# Editing a nanobody against a RelE/ParE family toxin

The target is a type II toxin-antitoxin system RelE/ParE family toxin from Azonexus hydrophilus.

Target sequence: MKLRFLPLARVELRAATAYYKAINPELAVTFKNEALDVRKLIEQHPEAWHPVELPYRQCRFHRFPYAFIYEVLETEIIVVAVPHLMQKPGYWHDRLGL

Starting nanobody, numbered sequentially along the chain: QVKLEESGGGSVQTGGSLRLTCAASGRTFGVDMMGWFRQAPGKEREFVSGIFVMSGFTGYADSVKGRFTISRDNAKNTVDLQMNSLKPEDTAIYYCAAIMPGPGGDPSEKITYWGQGTQVTVSS

Here is the predicted structure of the unmutated complex.
């Protein structure tokens, strides 16, 4: 099943990566590797994680205070947000017309 | 506002050890990483070590790996840097830092709170 990021989710992922790179480049590498691992876990087990608000599910990073918010559609998986855990729950609703 | 107070700096000979402590107070909610930076005269402030508040994951600059150990005491809200096998090139002002994303958790911004700094001097 194919996974893609909404444009704003992609921006959020790049911003988080840059945030850690500005602290230390090795932290950014570690963050990117964990993002790849989380993406792989979602692709392999799309419905394994708890819904935070149907139809949207959340898979948290282990080491970093981030998560992927995603939806499982018939033919694809869409990551709609990459929140920092301090962001207001549901801030991403506006990008979806909710 | 986060307030940071460092202690434990001083002078030691090459091969010696020091333990720095940073106590955090005030509004610490939202801090995702605490750590240490250092600045030698005429150089830019550089990352030394950091610890993630939620996960306990630690990061180190290459120059200190294997010699420095960062740890956090959640009950005391303190972060310690154990510095072993010190070298003259470790001589610097060491700053405690608390790092968080921008308002509302926006990772496109980085807010850093700094301590006043503590001098570490390593002599030959």
């Amino acid at each position: 099943m194919k996974l893609r990021f909404l444009p704003l989710a992609r921006v959020e992922l790049r911003a988080a990566t840059a945030y850690y790179k500005a602290i230390n480049p090795e932290l950014a590498v570690t963050f990117k590797n964990e993002a790849l691992d989380v993406r792989k876990l979602i692709e392999q087990h799309p419905e394994a994680w708890h819904p935070v608000e149907l139809p949207y599910r959340q898979c948290r990073f282990h080491r970093f205070p981030y998560a992927f918010i995603y939806e499982v559609l018939e033919t694809e998986i869409i990551v709609v947000a990459v929140p920092h855990l301090m962001q207001k729950p549901g801030y991403w609703h506006d990008r979806l017309g909710l | 506002q986060v307030k940071l107070e460092e202690s434990g700096g001083g002078s030691v000979q090459t091969g010696g050890s020091l333990r720095l402590t940073c106590a955090a107070s005030g509004r610490t909610f939202g801090v995702d990483m605490m750590g240490w930076f250092r600045q030698a005269p005429g150089k830019e402030r550089e990352f030394v070590s950091g610890i993630f508040v939620m996960s306990g994951f630690t990061g180190y600059a290459d120059s200190v790996k294997g010699r420095f150990t960062i740890s956090r005491d959640n009950a005391k809200n303190t972060v310690d840097l154990q510095m072993n096998s010190l070298k003259p090139e470790d001589t610097a002002i060491y700053y405690c830092a608390a790092i968080m994303p921008g308002p509302g958790g926006d990772p496109s911004e980085k807010i850093t709170y700094w301590g006043q700094g503590t001098q570490v001097t390593v002599s030959s």

All structures and binding outcomes here are computed predictions, and none has been measured in an experiment.

## Step 1: F52->W/P101->Y

Problem: The binder's F52, in CDR2, rests against target Y20, F64 and P65, while P101, in CDR3, meets target Y19 and H84. What's the binding outcome of F52->W/P101->Y?

Solution: A large predicted reduction, so the starting design remains the parent. No reliable pose emerges. The larger rings may overfill their sites, but we cannot separate their effects.

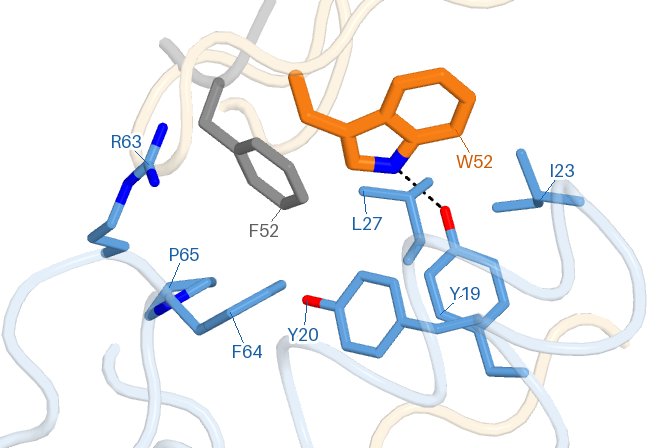
F52->W near target Y20, F64 and P65, with the old side chain gray, the new one orange and target residues blue. In every panel, a dashed line is a polar contact in that particular model; some don't hold up in repeat predictions, and the text doesn't count them.

## Step 2: F52->S/P107->F

Problem: Binder F52 sits among target Y20, F64 and P65, and CDR3's P107 lies on target A15, A16 and Y66. Might F52->S/P107->F make this a weaker binder?

Solution: Yes, a far weaker one by prediction, and the edits are dropped. The complex cannot be modelled with confidence. Serine may leave a hydrophobic patch uncovered, phenylalanine may crowd the target helix, or both.

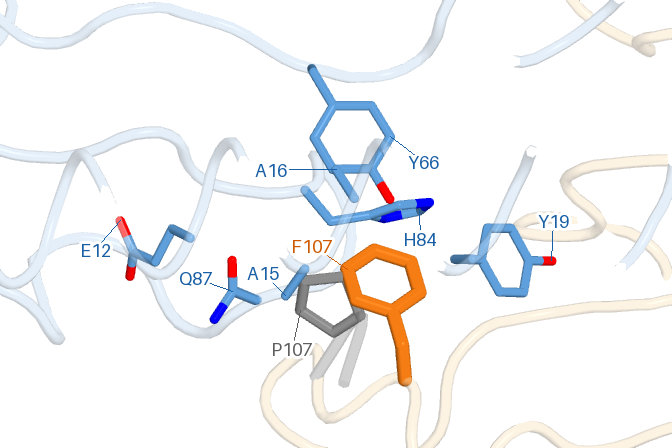
P107->F beside target A15, A16, Y19 and Y66.

## Step 3: S108->Y

Problem: S108, in CDR3, only grazes target A15. What would you expect from S108->Y?

Solution: Expect weaker binding, likely; the parent stays. With no trustworthy pose to inspect, we can only infer that a bulky ring is hard to fit beside this helix.

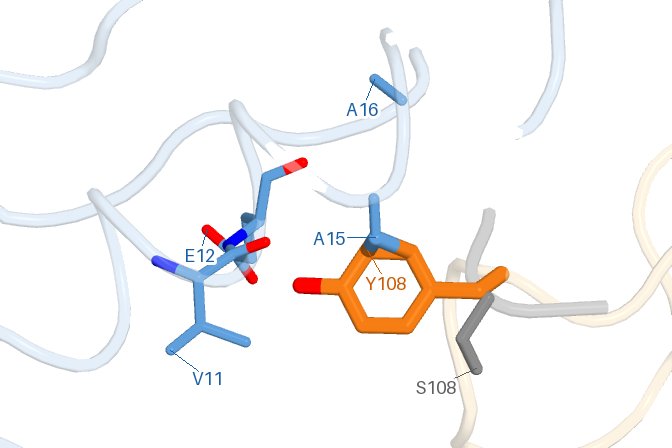
S108->Y with target V11, E12, A15 and A16.

## Step 4: M100->W/P101->L

Problem: In CDR3, M100 brushes target Y19, and P101 presses against target Y19 and H84. Does M100->W/P101->L impair binding?

Solution: Yes, predicted binding is severely impaired, and neither edit is kept. The binder finds no dependable placement. Proline restricts the backbone, so losing it may unsettle the loop, although the bulky tryptophan could also be responsible.

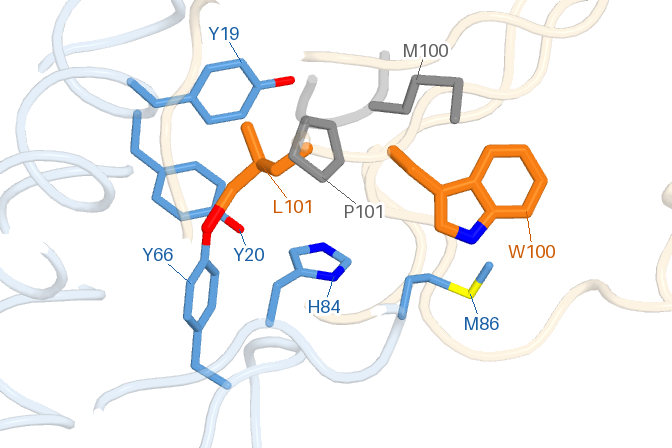
M100->W/P101->L near target Y19, Y66 and H84.

## Step 5: S55->T

Problem: S55, in CDR2, lies against target R63 and hydrogen-bonds to its backbone. What's the binding outcome of S55->T?

Solution: A predicted improvement, and this design becomes the parent. T55 keeps both interactions and also reaches target F64. Threonine retains the hydroxyl and adds a methyl group, which probably suits that aromatic neighbour. Elsewhere, binder M54 gains target M86, binder P107 trades target Y66 for Y19, and binder D32 loses target P65.

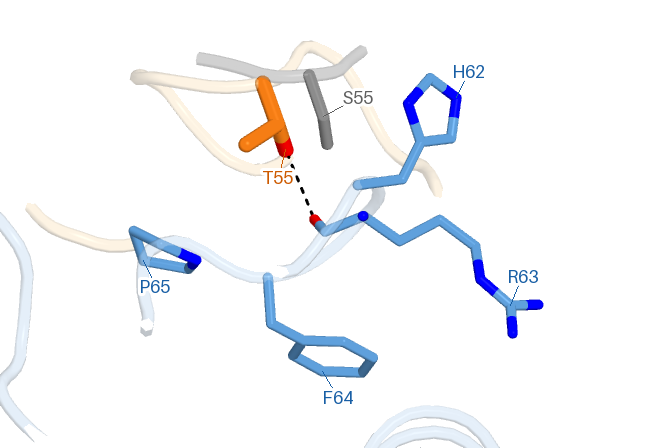
S55->T beside target H62, R63, F64 and P65.

## Step 6: S108->P

Problem: In the new parent, CDR3's S108 has no lasting contact with the target. Can you tell me whether S108->P makes a weaker binder?

Solution: Yes, it is predicted to be weaker, so serine stays. P108 settles on target A15, but binder P107 loses target A16 and Y19. A second consecutive proline may bend the loop at its neighbour's expense.

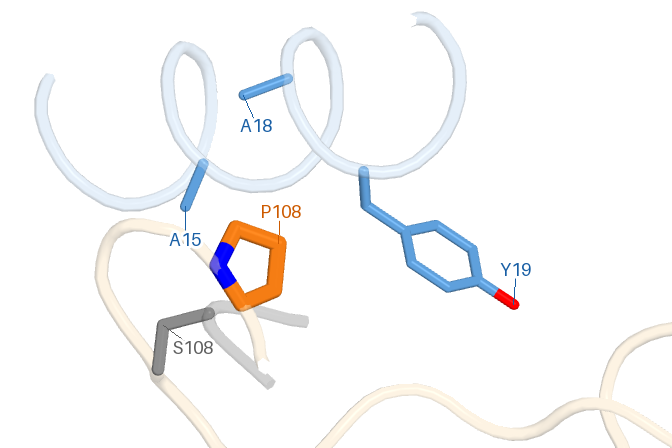
S108->P with target A15, A18 and Y19.

## Step 7: T55->R/K110->R

Problem: Binder T55 hydrogen-bonds to the backbone of target R63 and touches R63 and F64. CDR3's K110 lies across target Y19 and I23. What would you expect from T55->R/K110->R?

Solution: Expect much weaker binding, and no change of parent. No pose is convincing. Arginine at 55 removes a compact hydroxyl-bearing side chain and puts positive charge near target R63, a plausible cost, though the edit at 110 may contribute.

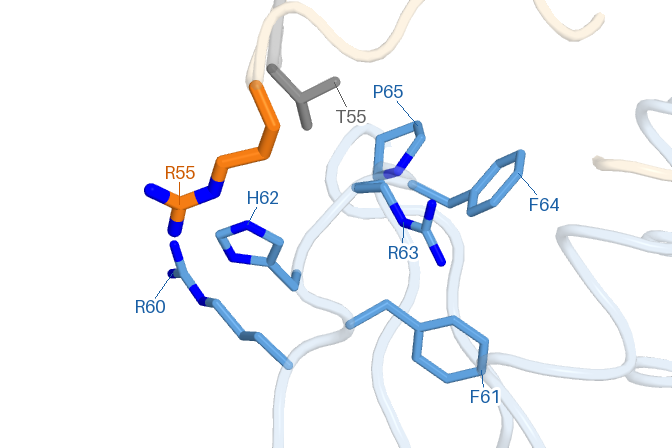
T55->R near target R60, H62, R63 and F64.

## Step 8: T58->R/D106->Y

Problem: Neither T58 in CDR2 nor D106 in CDR3 touches the target consistently. Does T58->R/D106->Y impair binding?

Solution: No, it improves predicted binding, and both edits join the parent. R58 still makes no steady contact, and Y106 only skims target E12. In the framework, D62 now meets target E26, while binder K65 loses its salt bridge to that residue. These contacts hardly explain the gain, although removing a negative charge near target E12 might help.

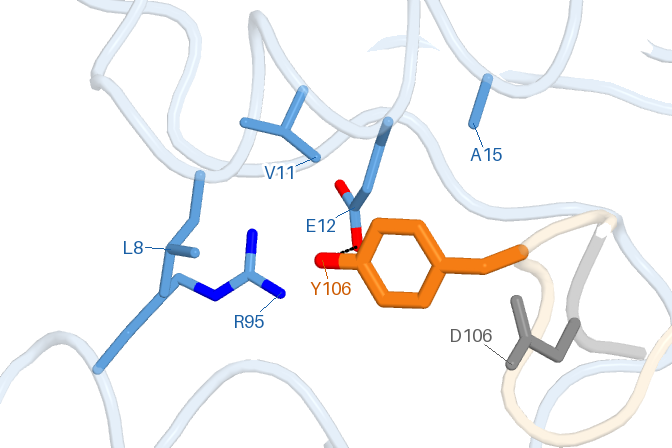
D106->Y with target L8, V11, E12 and A15.

## Step 9: M54->Y

Problem: M54, in CDR2, nestles against target P65, L85 and M86. What's the binding outcome of M54->Y?

Solution: A large reduction in modelled binding, so methionine stays. Y54 holds no stable contact, and the return of the salt bridge between binder K65 and target E26 does not compensate. A flexible, nonpolar chain probably follows this surface better than a rigid ring.

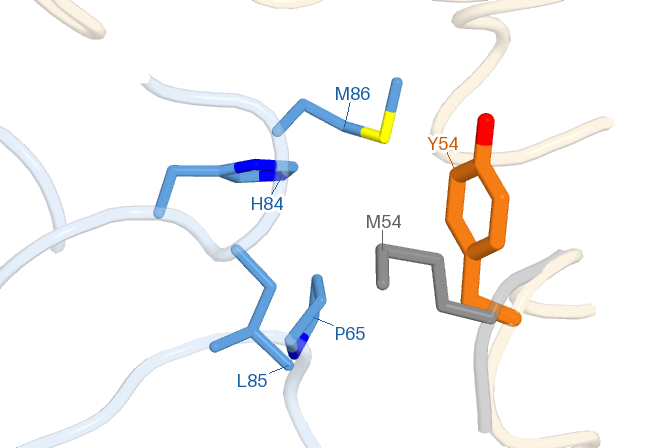
M54->Y near target P65, H84, L85 and M86.

## Step 10: M54->F/I99->F

Problem: Binder M54 covers target P65, L85 and M86, and CDR3's I99 touches target I23. I wonder, does M54->F/I99->F make a weaker binder?

Solution: Yes, far weaker as computed, and the parent stands. F54 contacts target P65, H84 and M86 but misses L85, while F99 stays on target I23. Binder F29, D32 and T55 gain packing with target M86, Y19 and F64 respectively, and binder D62 leaves target E26. The contacts do not account for such a drop. Step 9 casts suspicion on the ring at 54, without clearing F99.

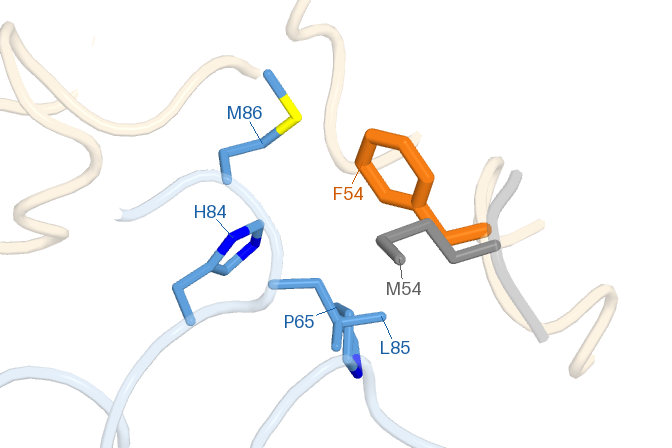
M54->F near target P65, H84, L85 and M86.

## Step 11: G30->R/S108->P

Problem: G30, in CDR1, lightly touches target M86, and binder S108 has no regular partner. What would you expect from G30->R/S108->P?

Solution: Expect roughly unchanged binding; the edits are not carried forward. R30 still only grazes target M86. P108 now lies on target A22 and I23, while binder P107 and K110 both lose target Y19. The proline lands further along the helix than in step 6, and perhaps gains and losses cancel there.

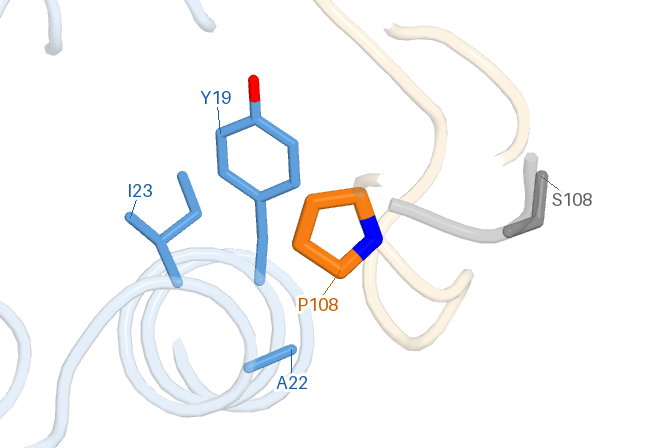
S108->P by target Y19, A22 and I23, with the old binder laid onto the new pose.

## Step 12: P107->E

Problem: Binder P107 leans on target Y19 in this parent. Does P107->E impair binding?

Solution: Yes, predicted binding is impaired, so proline remains. E107 scarcely reaches target A15, although binder D32 gains packing against target Y19. A flexible, charged side chain is probably a poor substitute for a compact ring on this alanine-rich helix face.

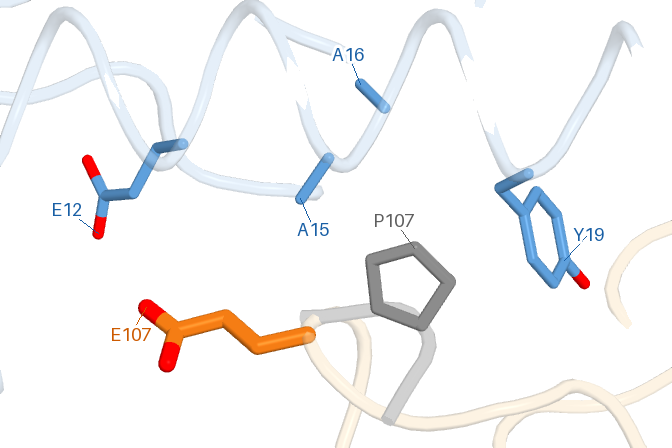
P107->E with target E12, A15, A16 and Y19.

## Step 13: F57->E

Problem: F57, in CDR2, fits against target T30, R63 and F64. What's the binding outcome of F57->E?

Solution: A steep predicted reduction, and the parent is retained. You might imagine glutamate pairing with target R63, but no credible pose forms. The site seems to need the ring's broad nonpolar surface more than an opposite charge.

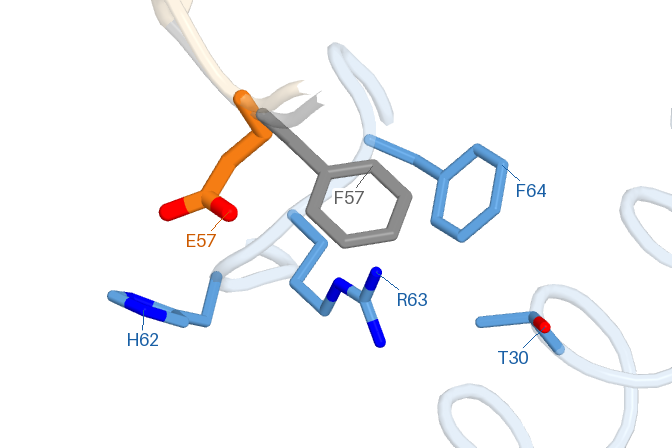
F57->E beside target T30, H62, R63 and F64.

## Step 14: M100->E/S108->P

Problem: In CDR3, M100 makes glancing contact with target Y19, and S108 has no steady partner. Would you say M100->E/S108->P makes a weaker binder?

Solution: Yes, weaker in the prediction, and both edits are set aside. E100 just brushes target Y19, P108 meets target A15, and binder P107 loses target Y19. This echoes step 6, so the proline could be enough to explain it, leaving glutamate's effect unknown.

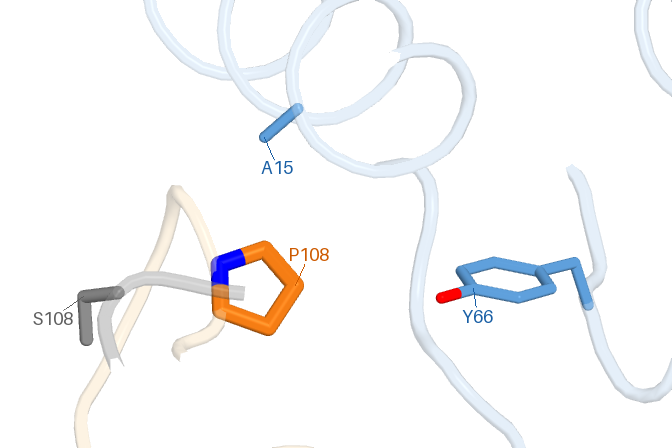
S108->P with target A15 and Y66.

## Step 15: F52->I/I99->L

Problem: Binder F52 contacts target Y20, F64 and P65, and binder I99 contacts target I23. What would you expect from F52->I/I99->L?

Solution: Expect stronger binding, probably; this becomes the parent. I52 keeps target F64 and P65 but releases Y20, and L99 stays on target I23. Binder D32 now packs against target Y19 and Y20, and binder T55 against target F64, while binder D62 and P107 lose target E26 and Y19 respectively. A smaller hydrophobic residue at 52 may let its neighbours settle closer, but the credit belongs to the pair.

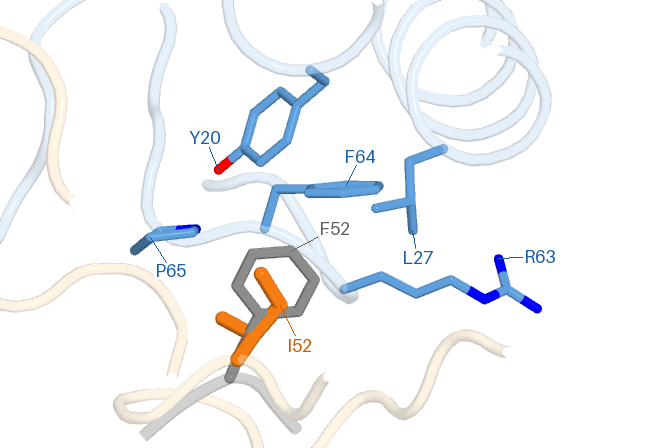
F52->I among target Y20, L27, F64 and P65.

## Step 16: Y106->R

Problem: CDR3's Y106 now rests on target V11. Does Y106->R impair binding?

Solution: No; predicted binding is left about intact, and the parent keeps tyrosine. R106 has no persistent contact, so touching target V11 appears dispensable. The gain in step 8 may therefore owe more to losing aspartate, or to binder R58, than to the ring.

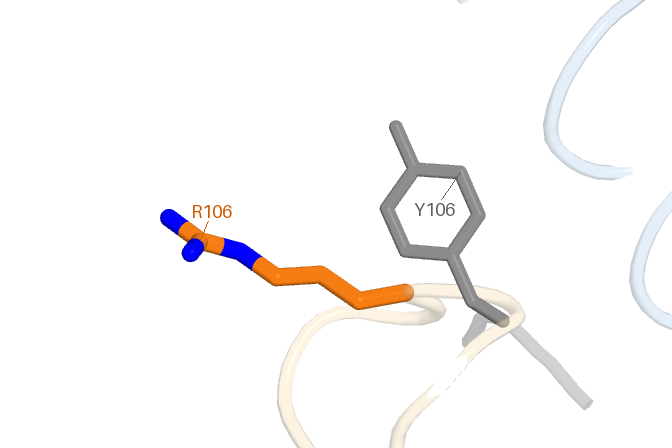
Y106->R with the old binder laid onto the new pose and no target residue near enough to draw.

## Step 17: F57->G/Y106->F

Problem: Binder F57 lies against target T30, R63 and F64, and binder Y106 against target V11. What's the binding outcome of F57->G/Y106->F?

Solution: A large predicted reduction, leaving the parent unchanged. No reliable complex is found. Since position 106 tolerates arginine and glutamate at 57 is costly on its own, losing the F57 ring is the likelier cause.

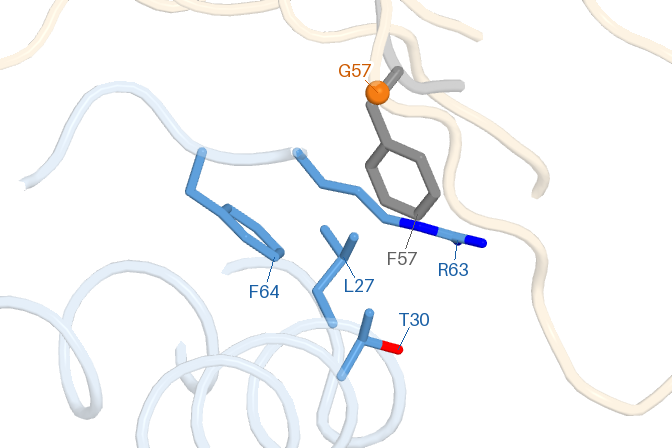
F57->G near target L27, T30, R63 and F64.

## Step 18: G30->Y/P101->W

Problem: Binder G30 and P101 both hydrogen-bond through their backbones to target Q87, and P101 also sits against target Y19 and H84. Might G30->Y/P101->W make a weaker binder?

Solution: Yes, a much weaker one is predicted, and the edits are discarded. Y30 reaches target M86, and W101 spreads over target Y19, Y66 and H84, but both bonds to Q87 vanish. Binder D32 loses packing with target Y20 and H84, and binder P107 with target A18, though binder T55 gains target P65. The large rings may wedge the loops away from their close fit.

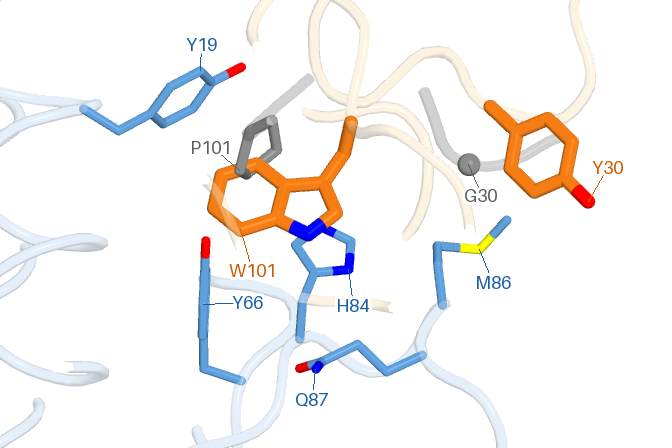
G30->Y/P101->W with target Y19, Y66, H84, M86 and Q87.

## The design with F52->I/S55->T/T58->R/I99->L/D106->Y

The best design is the parent from step 15, which also carries the edits of steps 5 and 8. Its interface is confidently modelled, and its predicted binding is far better than the starting design's.

Final sequence: QVKLEESGGGSVQTGGSLRLTCAASGRTFGVDMMGWFRQAPGKEREFVSGIIVMTGFRGYADSVKGRFTISRDNAKNTVDLQMNSLKPEDTAIYYCAALMPGPGGYPSEKITYWGQGTQVTVSS

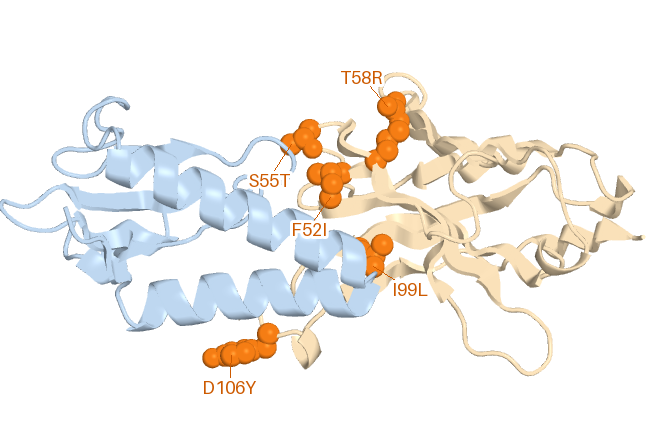
The whole final complex, with the target pale blue, the binder pale orange and side chains that differ from the start as orange spheres.

## What does this target want from a binder?

The predictions favor closely fitted, mostly nonpolar side chains in CDR2. That means a phenylalanine ring at 57 against target T30, R63 and F64, and flexible methionine at 54 against target P65, L85 and M86. At 55, threonine combines a hydrogen bond to the target R63 backbone with packing on F64. Isoleucine at 52, on target F64 and P65, is favored together with CDR3's leucine at 99, on target I23.

Around target Y19, H84 and Q87, the favored design keeps small residues. Binder G30 and P101 make backbone hydrogen bonds to target Q87, and proline is preferred to glutamate at binder position 107. Binder D32 hydrogen-bonds to target Y19, Y20 and H84, while binder M33 and F47 cover target I23, though no edit tests these three. Binder position 106 accepts either tyrosine or arginine.

The predictions argue against aromatic rings at binder position 54, removal of the ring at 57, and tyrosine or proline alone at 108. Larger residues at 101, tryptophan or serine at 52, and arginine at 55 also look unfavorable, although that evidence comes only from paired edits.